Binder design against a Microbacterium PD-(D/E)XK nuclease family protein

Target, a PD-(D/E)XK nuclease family protein from Microbacterium: MEQRSGLVGDGTSPDDVLWHDDDELAHGDAVGMTSESDADLRRLQEAFLASEWARLQPLEVETEIDVTMADALGDGSPHVVICKLDAVYRRGDRIEIVDWKTGRAPRTAAEREERMVQLRLYRAAYHARHGVPLESIDVVLFYVADGLILRD

Starting minibinder: MSILARLLADEPSRIFIVNPDKNEAILLSGDNIEIVGDGSESVDDIVDAWRSFLDRGRDRSKRELIEYAREARDQ

In silico complex, binder last:
């Protein structure tokens, strides 16, 4: 897995090009429902800026974890887990992993439980990669437009 | 089926789980778990395709939120 630390290359190519060669300049947004998309974007920005996370300094943003886990799926077989986390915060002695969802919030408890599977894998991967005890890692789904905060 | 076709069919996933013994990958997409790759593609090629897709991801709303957080981190 040492070759997976090729994460080093992340900062050299896409950022230099994407903002000016983005599909936005190629009229992707202009073809869609642009005025509705802009209003939706502004609503999401306002909701995020009103949230607690807008006032916190994250420890990591868009960090990738690449780790071999002995039992990632509960089937006794080792797997390589590769994930990219939106944001990680230090809250006192605890780690908080937050995933910002820009889509609709799930409407039932069963749907919410299913969505939390992703965050439980984030917690396990973070634990395996960094050695933080599982019980010291909190995971949060934040459905930004709805203001819904789900914790495990 | 190619990894890119799977990613385009559903909401982008940020978790990719690779079984190196079977040359298979598991893609979490929303609340679904899908096995992709049929053993004909190498694990490394599958991972590179996934990373390339994430780098080109175009959820404008999510990207804006990430930039707010990145600016706060760099303060």
């Amino acid at each position: 897995m040492e070759q997976r630390s090729g994460l080093v290359g992340d900062g050299t190519s896409p950022d230099d090009v994407l903002w000016h060669d983005d599909d936005e300049l190629a009229h992707g947004d202009a073809v869609g429902m642009t005025s509705e998309s802009d209003a939706d974007l502004r609503r999401l920005q306002e909701a995020f800026l009103a949230s607690e996370w807008a006032r916190l300094q994250p420890l990591e943003v868009e960090t990738e974890i690449d780790v071999t886990m002995a039992d990632a799926l509960g089937d006794g077989s080792p797997h390589v887990v590769i994930c990219k986390l939106d944001a990680v915060y230090r809250r006192g002695d605890r780690i908080e992993i937050v995933d910002w969802k820009t889509g609709r919030a799930p409407r039932t408890a069963a749907e919410r439980e299913e969505r939390m599977v992703q965050l439980r894998l984030y917690r396990a991967a973070y634990h395996a990669r960094h050695g933080v005890p599982l019980e010291s890692i909190d995971v949060v789904l934040f459905y930004v437009a709805d203001g819904l905060i789900l914790r495990d | 089926m190619s990894i890119l076709a799977r990613l385009l069919a559903d909401e982008p996933s940020r978790i990719f789980i690779v079984n190196p013994d079977k040359n298979e990958a598991i893609l979490l997409s929303g609340d679904n778990i899908e096995i992709v790759g049929d053993g004909s593609e190498s694990v490394d090629d599958i991972v590179d395709a996934w990373r390339s897709f994430l780098d080109r991801g175009r959820d404008r709303s999510k990207r804006e939120l990430i930039e707010y957080a990145r600016e706060a981190r760099d303060q």

All structures and binding outcomes here are computed predictions, and none has been measured.

1. Q: Does predicted binding get worse or better with the binder substitution P20L? A: Better, most likely. In the loop after the binder's first strand, proline only grazes target P78. Leucine forms a backbone hydrogen bond with it and rests against target P78, H79 and V80 as the pose shifts. Proline has no backbone NH, so replacing it plausibly extends the strand pairing. This mutant becomes the reference, the design to beat.

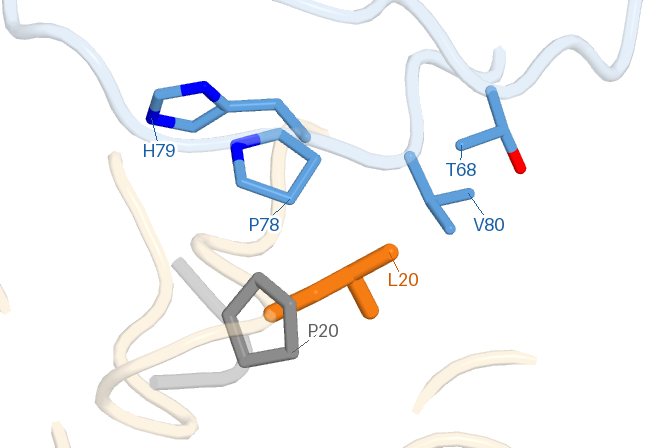
P20L, with the old side chain gray, the new one orange, and target T68, P78, H79 and V80 blue. Each close-up shows one of several predicted models, with close polar atoms joined by dashes; the discussion ignores those that don't recur across predictions.

2. Q: Do L8V, D31E and R56H weaken or strengthen predicted binding? A: Neither; it's steady. Binder loop residue 31 trades unfavorable proximity to target E111 and E114 for a salt bridge with target R115, but binder R14 and I15 lose contacts. Helix positions 8 and 56 make no lasting contact before or after. The reference stays.

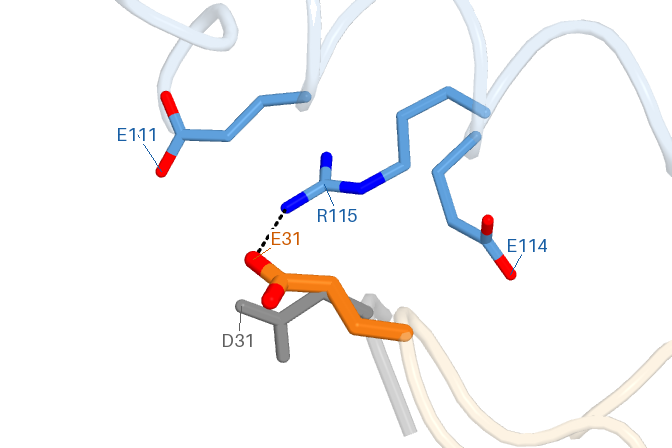
D31E near target E111, E114 and R115.

3. Q: Are D59L and L65F expected to weaken or strengthen the binder's grip? A: They weaken it greatly and are dropped. In the reference, binder loop residue D59 hydrogen-bonds to target T102, and L65, in the third helix, nestles against target F48 and W100. The mutant cannot be placed reliably, so a lost bond and crowding by the ring are only possible causes.

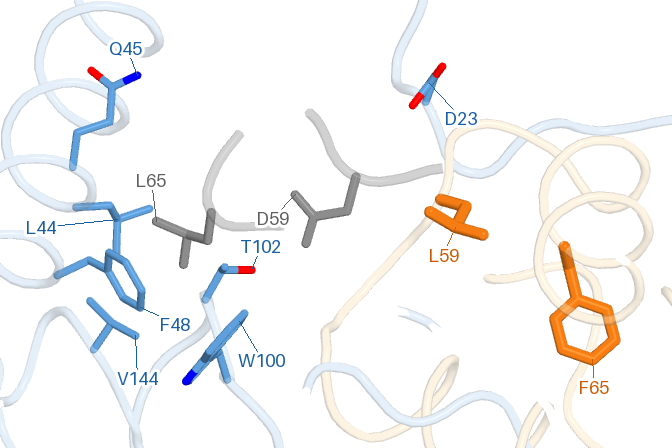
L65F and D59L laid onto the earlier pose, with target F48, W100 and T102.

4. Q: Is binding modelled as worse or better with F16L, G30D and E64S? A: Better, most likely. Binder strand residue 16 keeps its backbone pairing with target I82. Binder loop residue 30, which as glycine brushed target R115, now forms a salt bridge with target K101, despite the nearby target D99. In the third helix, binder S64 swaps contact with target L41 for a hydrogen bond to target Q45. The credit cannot be divided, and all three enter the reference.

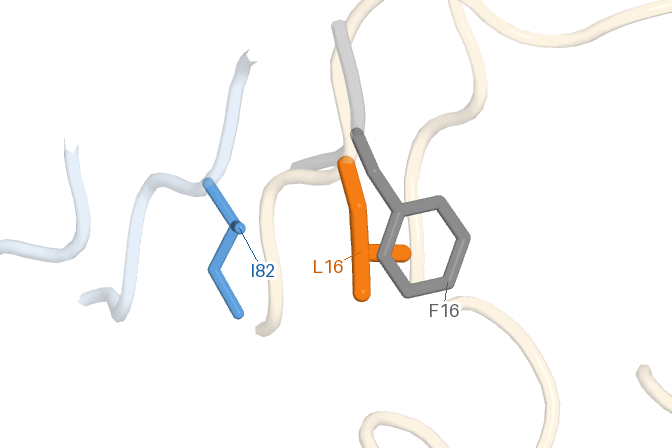
F16L beside target I82.

5. Q: Do N19A, D59M and R73T weaken or strengthen computed binding? A: They weaken it sharply. Binder A19 hardly reaches target H79, where asparagine sat, and M59 gives up the bond to target T102. Near the binder's end, T73 loses arginine's contacts with target Q57, P58, L59 and V61. Any of these losses could matter, and none of the substitutions is kept.

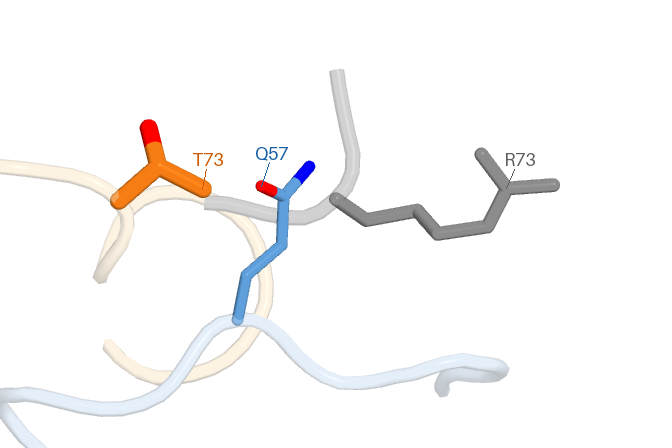
R73T near target Q57, with the old binder laid onto the new pose.

6. Q: What does V18I do to the predicted grip? A: It weakens it, so valine stays. Both residues pair with target V80 through the backbone, and the binder even gains contacts elsewhere. The contacts do not explain this loss.

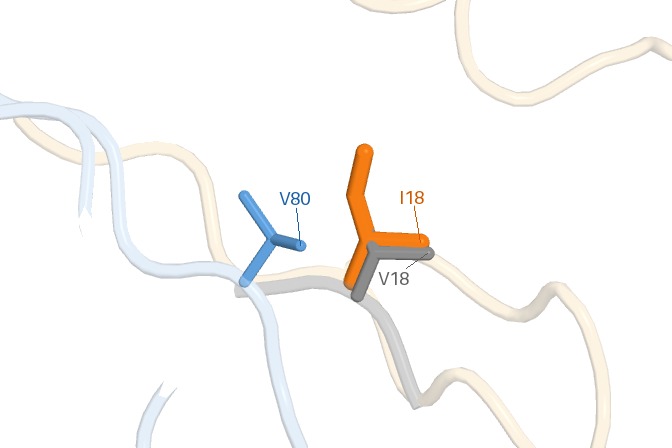
V18I beside target V80.

7. Q: Does binding get worse or better with I33Y in the prediction? A: Worse, most likely. Isoleucine in the binder's third strand skims target V117, while tyrosine finds no lasting partner. Binder L28 also leaves target L121, suggesting that the larger ring unsettles this hydrophobic edge. The reference stands.

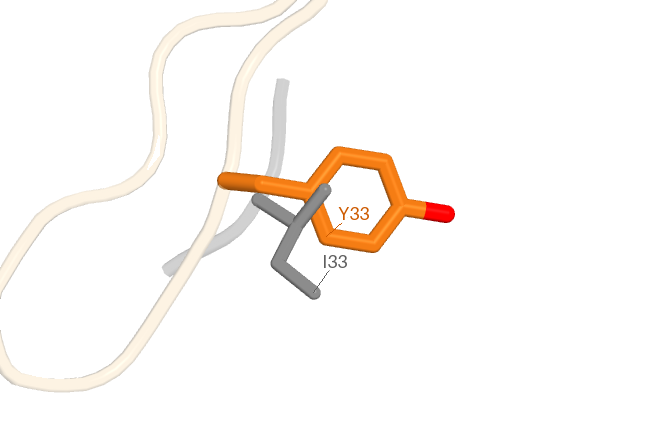
I33Y, with the old binder laid onto the new pose and no target residue close enough to draw.

8. Q: Do R14W and R58Y weaken or strengthen modelled binding? A: Neither, and they are set aside. In the binder's first strand, R14 forms salt bridges with target D86 and D99 and a hydrogen bond to target Y122. Tryptophan instead lies against target I82, C83 and K84 in a different pose, perhaps compensating through burial. Binder loop residue 58 loses its faint contact with target E62 and K84.

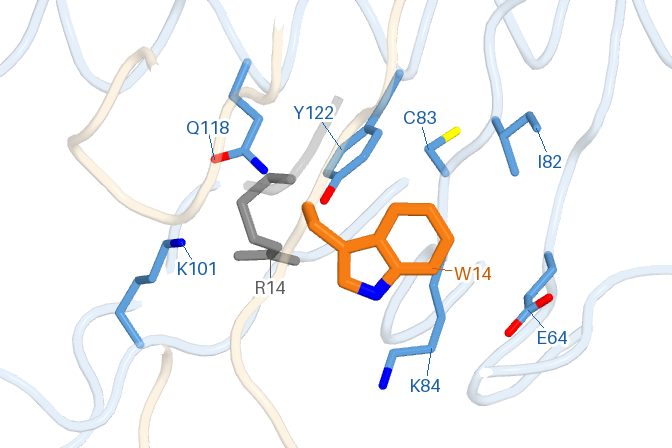
R14W with target I82, C83, K84 and Y122.

9. Q: Should I66H and Y68F loosen or tighten the computed grip? A: Neither; it is essentially unchanged. On the binder's third helix, H66 keeps isoleucine's neighbors, target V61, E62, D86 and W100, and adds a hydrogen bond to that aspartate, though bonds elsewhere disappear. Binder F68 covers target Q45, F48 and L49 as tyrosine does, so the hydroxyl seems dispensable. The reference stays.

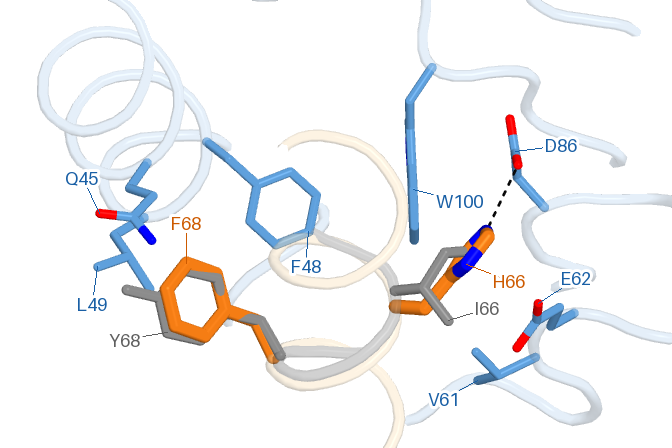
I66H and Y68F with target Q45, F48, L49, V61, D86 and W100.

10. Q: Is predicted binding worse or better with K62M? A: Worse, most likely. This lysine in the binder's third helix forms a salt bridge with target D86 and a hydrogen bond to the backbone of target W100. In a shifted pose, methionine touches both and reaches target F48, but makes neither bond. The acidic site appears to want a positive charge, and lysine stays.

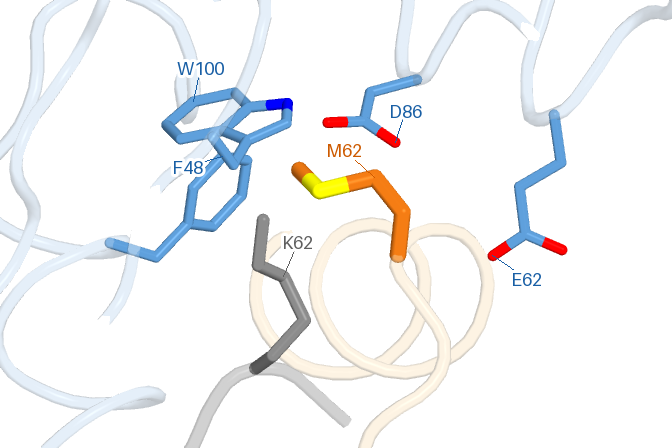
K62M with target F48, E62, D86 and W100, the old binder laid onto the new pose.

11. Q: Are L20Y, K62Y and R73V predicted to weaken or strengthen binding? A: They weaken it severely. The pose shifts, and binder Y20 loses the backbone bond to target P78, touching only target V80. Binder Y62 hydrogen-bonds to target Y89 but gives up the salt bridge, while V73 abandons arginine's contacts along target residues 57 to 61. Three likely anchors go at once, and the mutant is discarded.

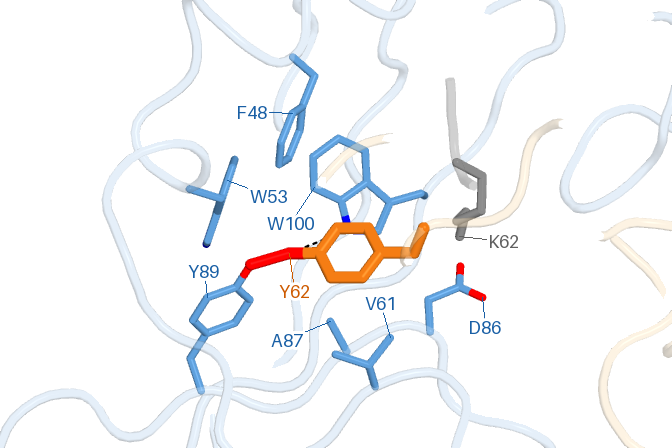
K62Y with target F48, D86, Y89 and W100, the old binder laid onto the new pose.

12. Q: How does the expected grip respond to D21Q and L65V? A: It weakens, and neither is kept. Binder loop residue 21 loses its hydrogen bond to target S77. Binder V65 still meets target F48 and W100, but the shorter side chain may fill that space less well and is less suited to a helix. Either change could be responsible.

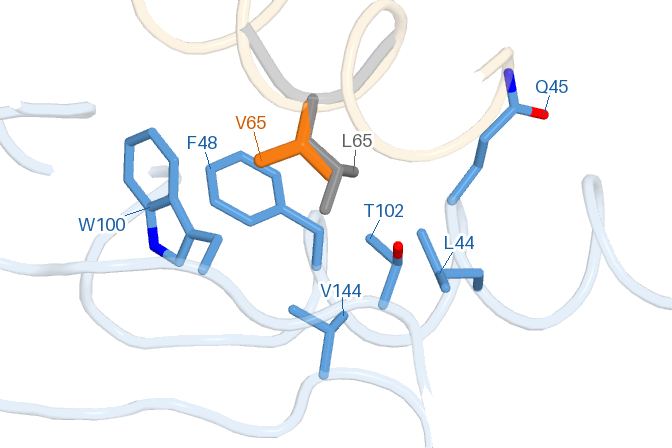
L65V among target L44, F48, W100 and V144.

13. Q: Does computed binding get worse or better with W50F and L54Y? A: Better, most likely. In the binder's second helix, F50 keeps tryptophan's contact with target I82 and adds target K84, which Y54 touches as leucine did. The two rings may suit that lysine's long hydrocarbon stem. Binder R14 also regains backbone pairing with target K84, and binder K62 forms a salt bridge with target D99. Both substitutions join the reference.

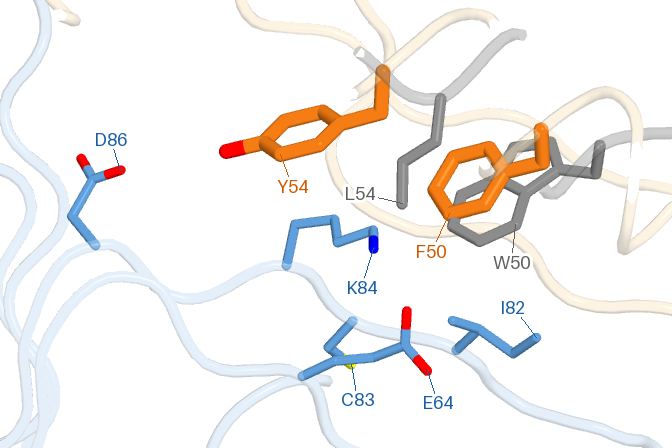
W50F and L54Y with target I82, C83 and K84.

14. Q: Do L4Y and Y68L weaken or strengthen predicted binding? A: They weaken it. Position 4, in the binder's first helix, stays clear of the target. Binder L68 retains target Q45, F48 and L49, but binder I66 and A69 lose target V61. The helix may sit differently, though neither substitution can be singled out. The reference holds.

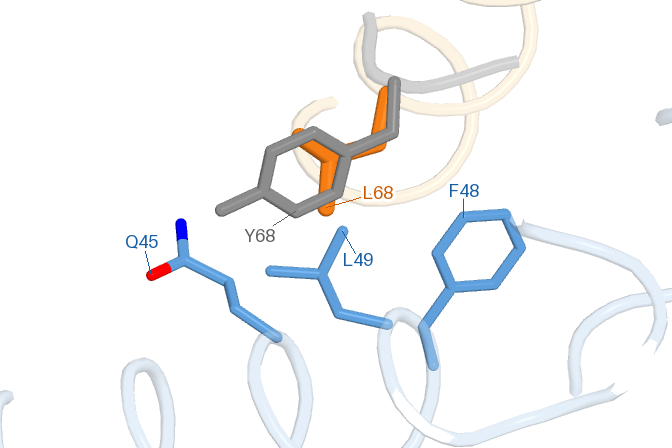
Y68L against target Q45, F48 and L49.

15. Q: Does A69Y weaken or strengthen the modelled grip? A: It weakens it. Alanine in the binder's third helix tucks against target V61 and W100. Tyrosine adds target F48 and P58, plus hydrogen bonds to target Y89 and the L56 backbone. However, binder K62 loses its salt bridge to target D99, and binder S64 its bond to target Q45. The ring probably nudges the helix aside, and alanine stays.

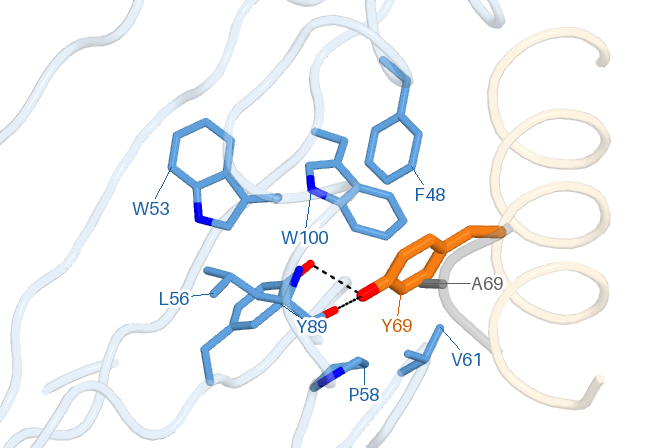
A69Y among target F48, L56, P58, V61, Y89 and W100.

16. Q: Is binding predicted to be worse or better with V18I, V47I and Y68L? A: Most likely neither. Each keeps its target partners: V80 for binder residue 18, I82 for 47, and Q45, F48 and L49 for 68. V18I and Y68L both appeared in weaker mutants, so their effects seem to depend on context. New contacts between binder Y54 and target E62 may offset bonds lost elsewhere. The reference stays.

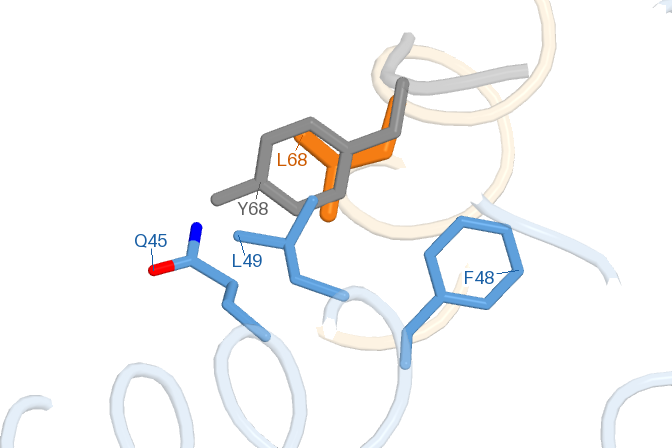
Y68L with target Q45, F48 and L49.

17. Q: Do S61P, E71K and A72R weaken or strengthen expected binding? A: They weaken it and are dropped. Early in the binder's third helix, proline loosens serine's contact with target T102. Binder residue 71 remains free, and R72 reaches target L49. Binder R60 and K62 lose salt bridges to target D38 and D99 respectively, perhaps because proline reshapes the turn between them.

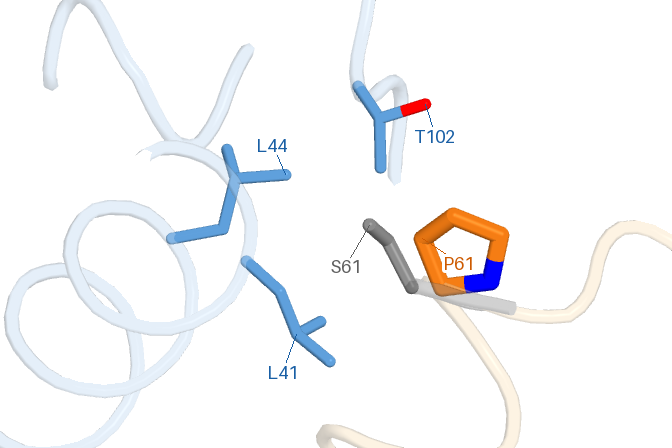
S61P near target L41, L44 and T102.

18. Q: Do R14N and D21H weaken or strengthen the predicted grip? A: Neither; it is essentially unchanged. Binder N14 keeps the backbone pairing with target K84 and replaces arginine's salt bridges with hydrogen bonds to target D99 and Y122. Binder H21 loses the bond to target S77 but leans against target S77 and P78. Neither original charge appears essential, and the reference stays.

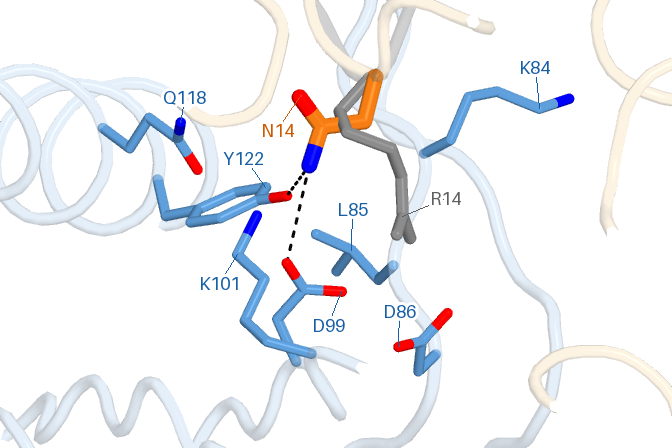
R14N with target K84, D86, D99 and Y122.

The best design is mutant 13, which carries P20L, F16L, G30D, E64S, W50F and L54Y and is predicted to bind far better than the start.

Final sequence: MSILARLLADEPSRILIVNLDKNEAILLSDDNIEIVGDGSESVDDIVDAFRSFYDRGRDRSKRSLIEYAREARDQ

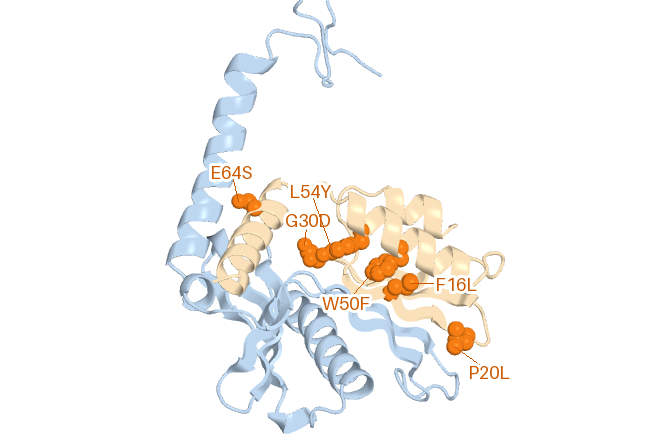
The final complex, with the target pale blue, the binder pale orange and the changed side chains as orange spheres.

The predictions favor a binder strand whose residues 14, 16, 18 and 20 pair through the backbone with target K84, I82, V80 and P78. Leucine does better than proline at binder position 20, while 14 tolerates varied side chains. Hydrophobic binder residues 15 and 17 cover target C83, V81 and L121, and the pair F50 and Y54 suits target I82 and K84.

Along the binder's third helix, the predictions favor lysine at 62 for target D86 and D99, leucine at 65 and small alanine at 69 against target W100, and a hydrophobic side chain at 68 against target F48 and L49. They caution against removing the charge at binder position 62 or putting tyrosine at 33 or 69. Binder D59, S61 and R73 also look worth keeping, although they are only ever changed alongside other residues.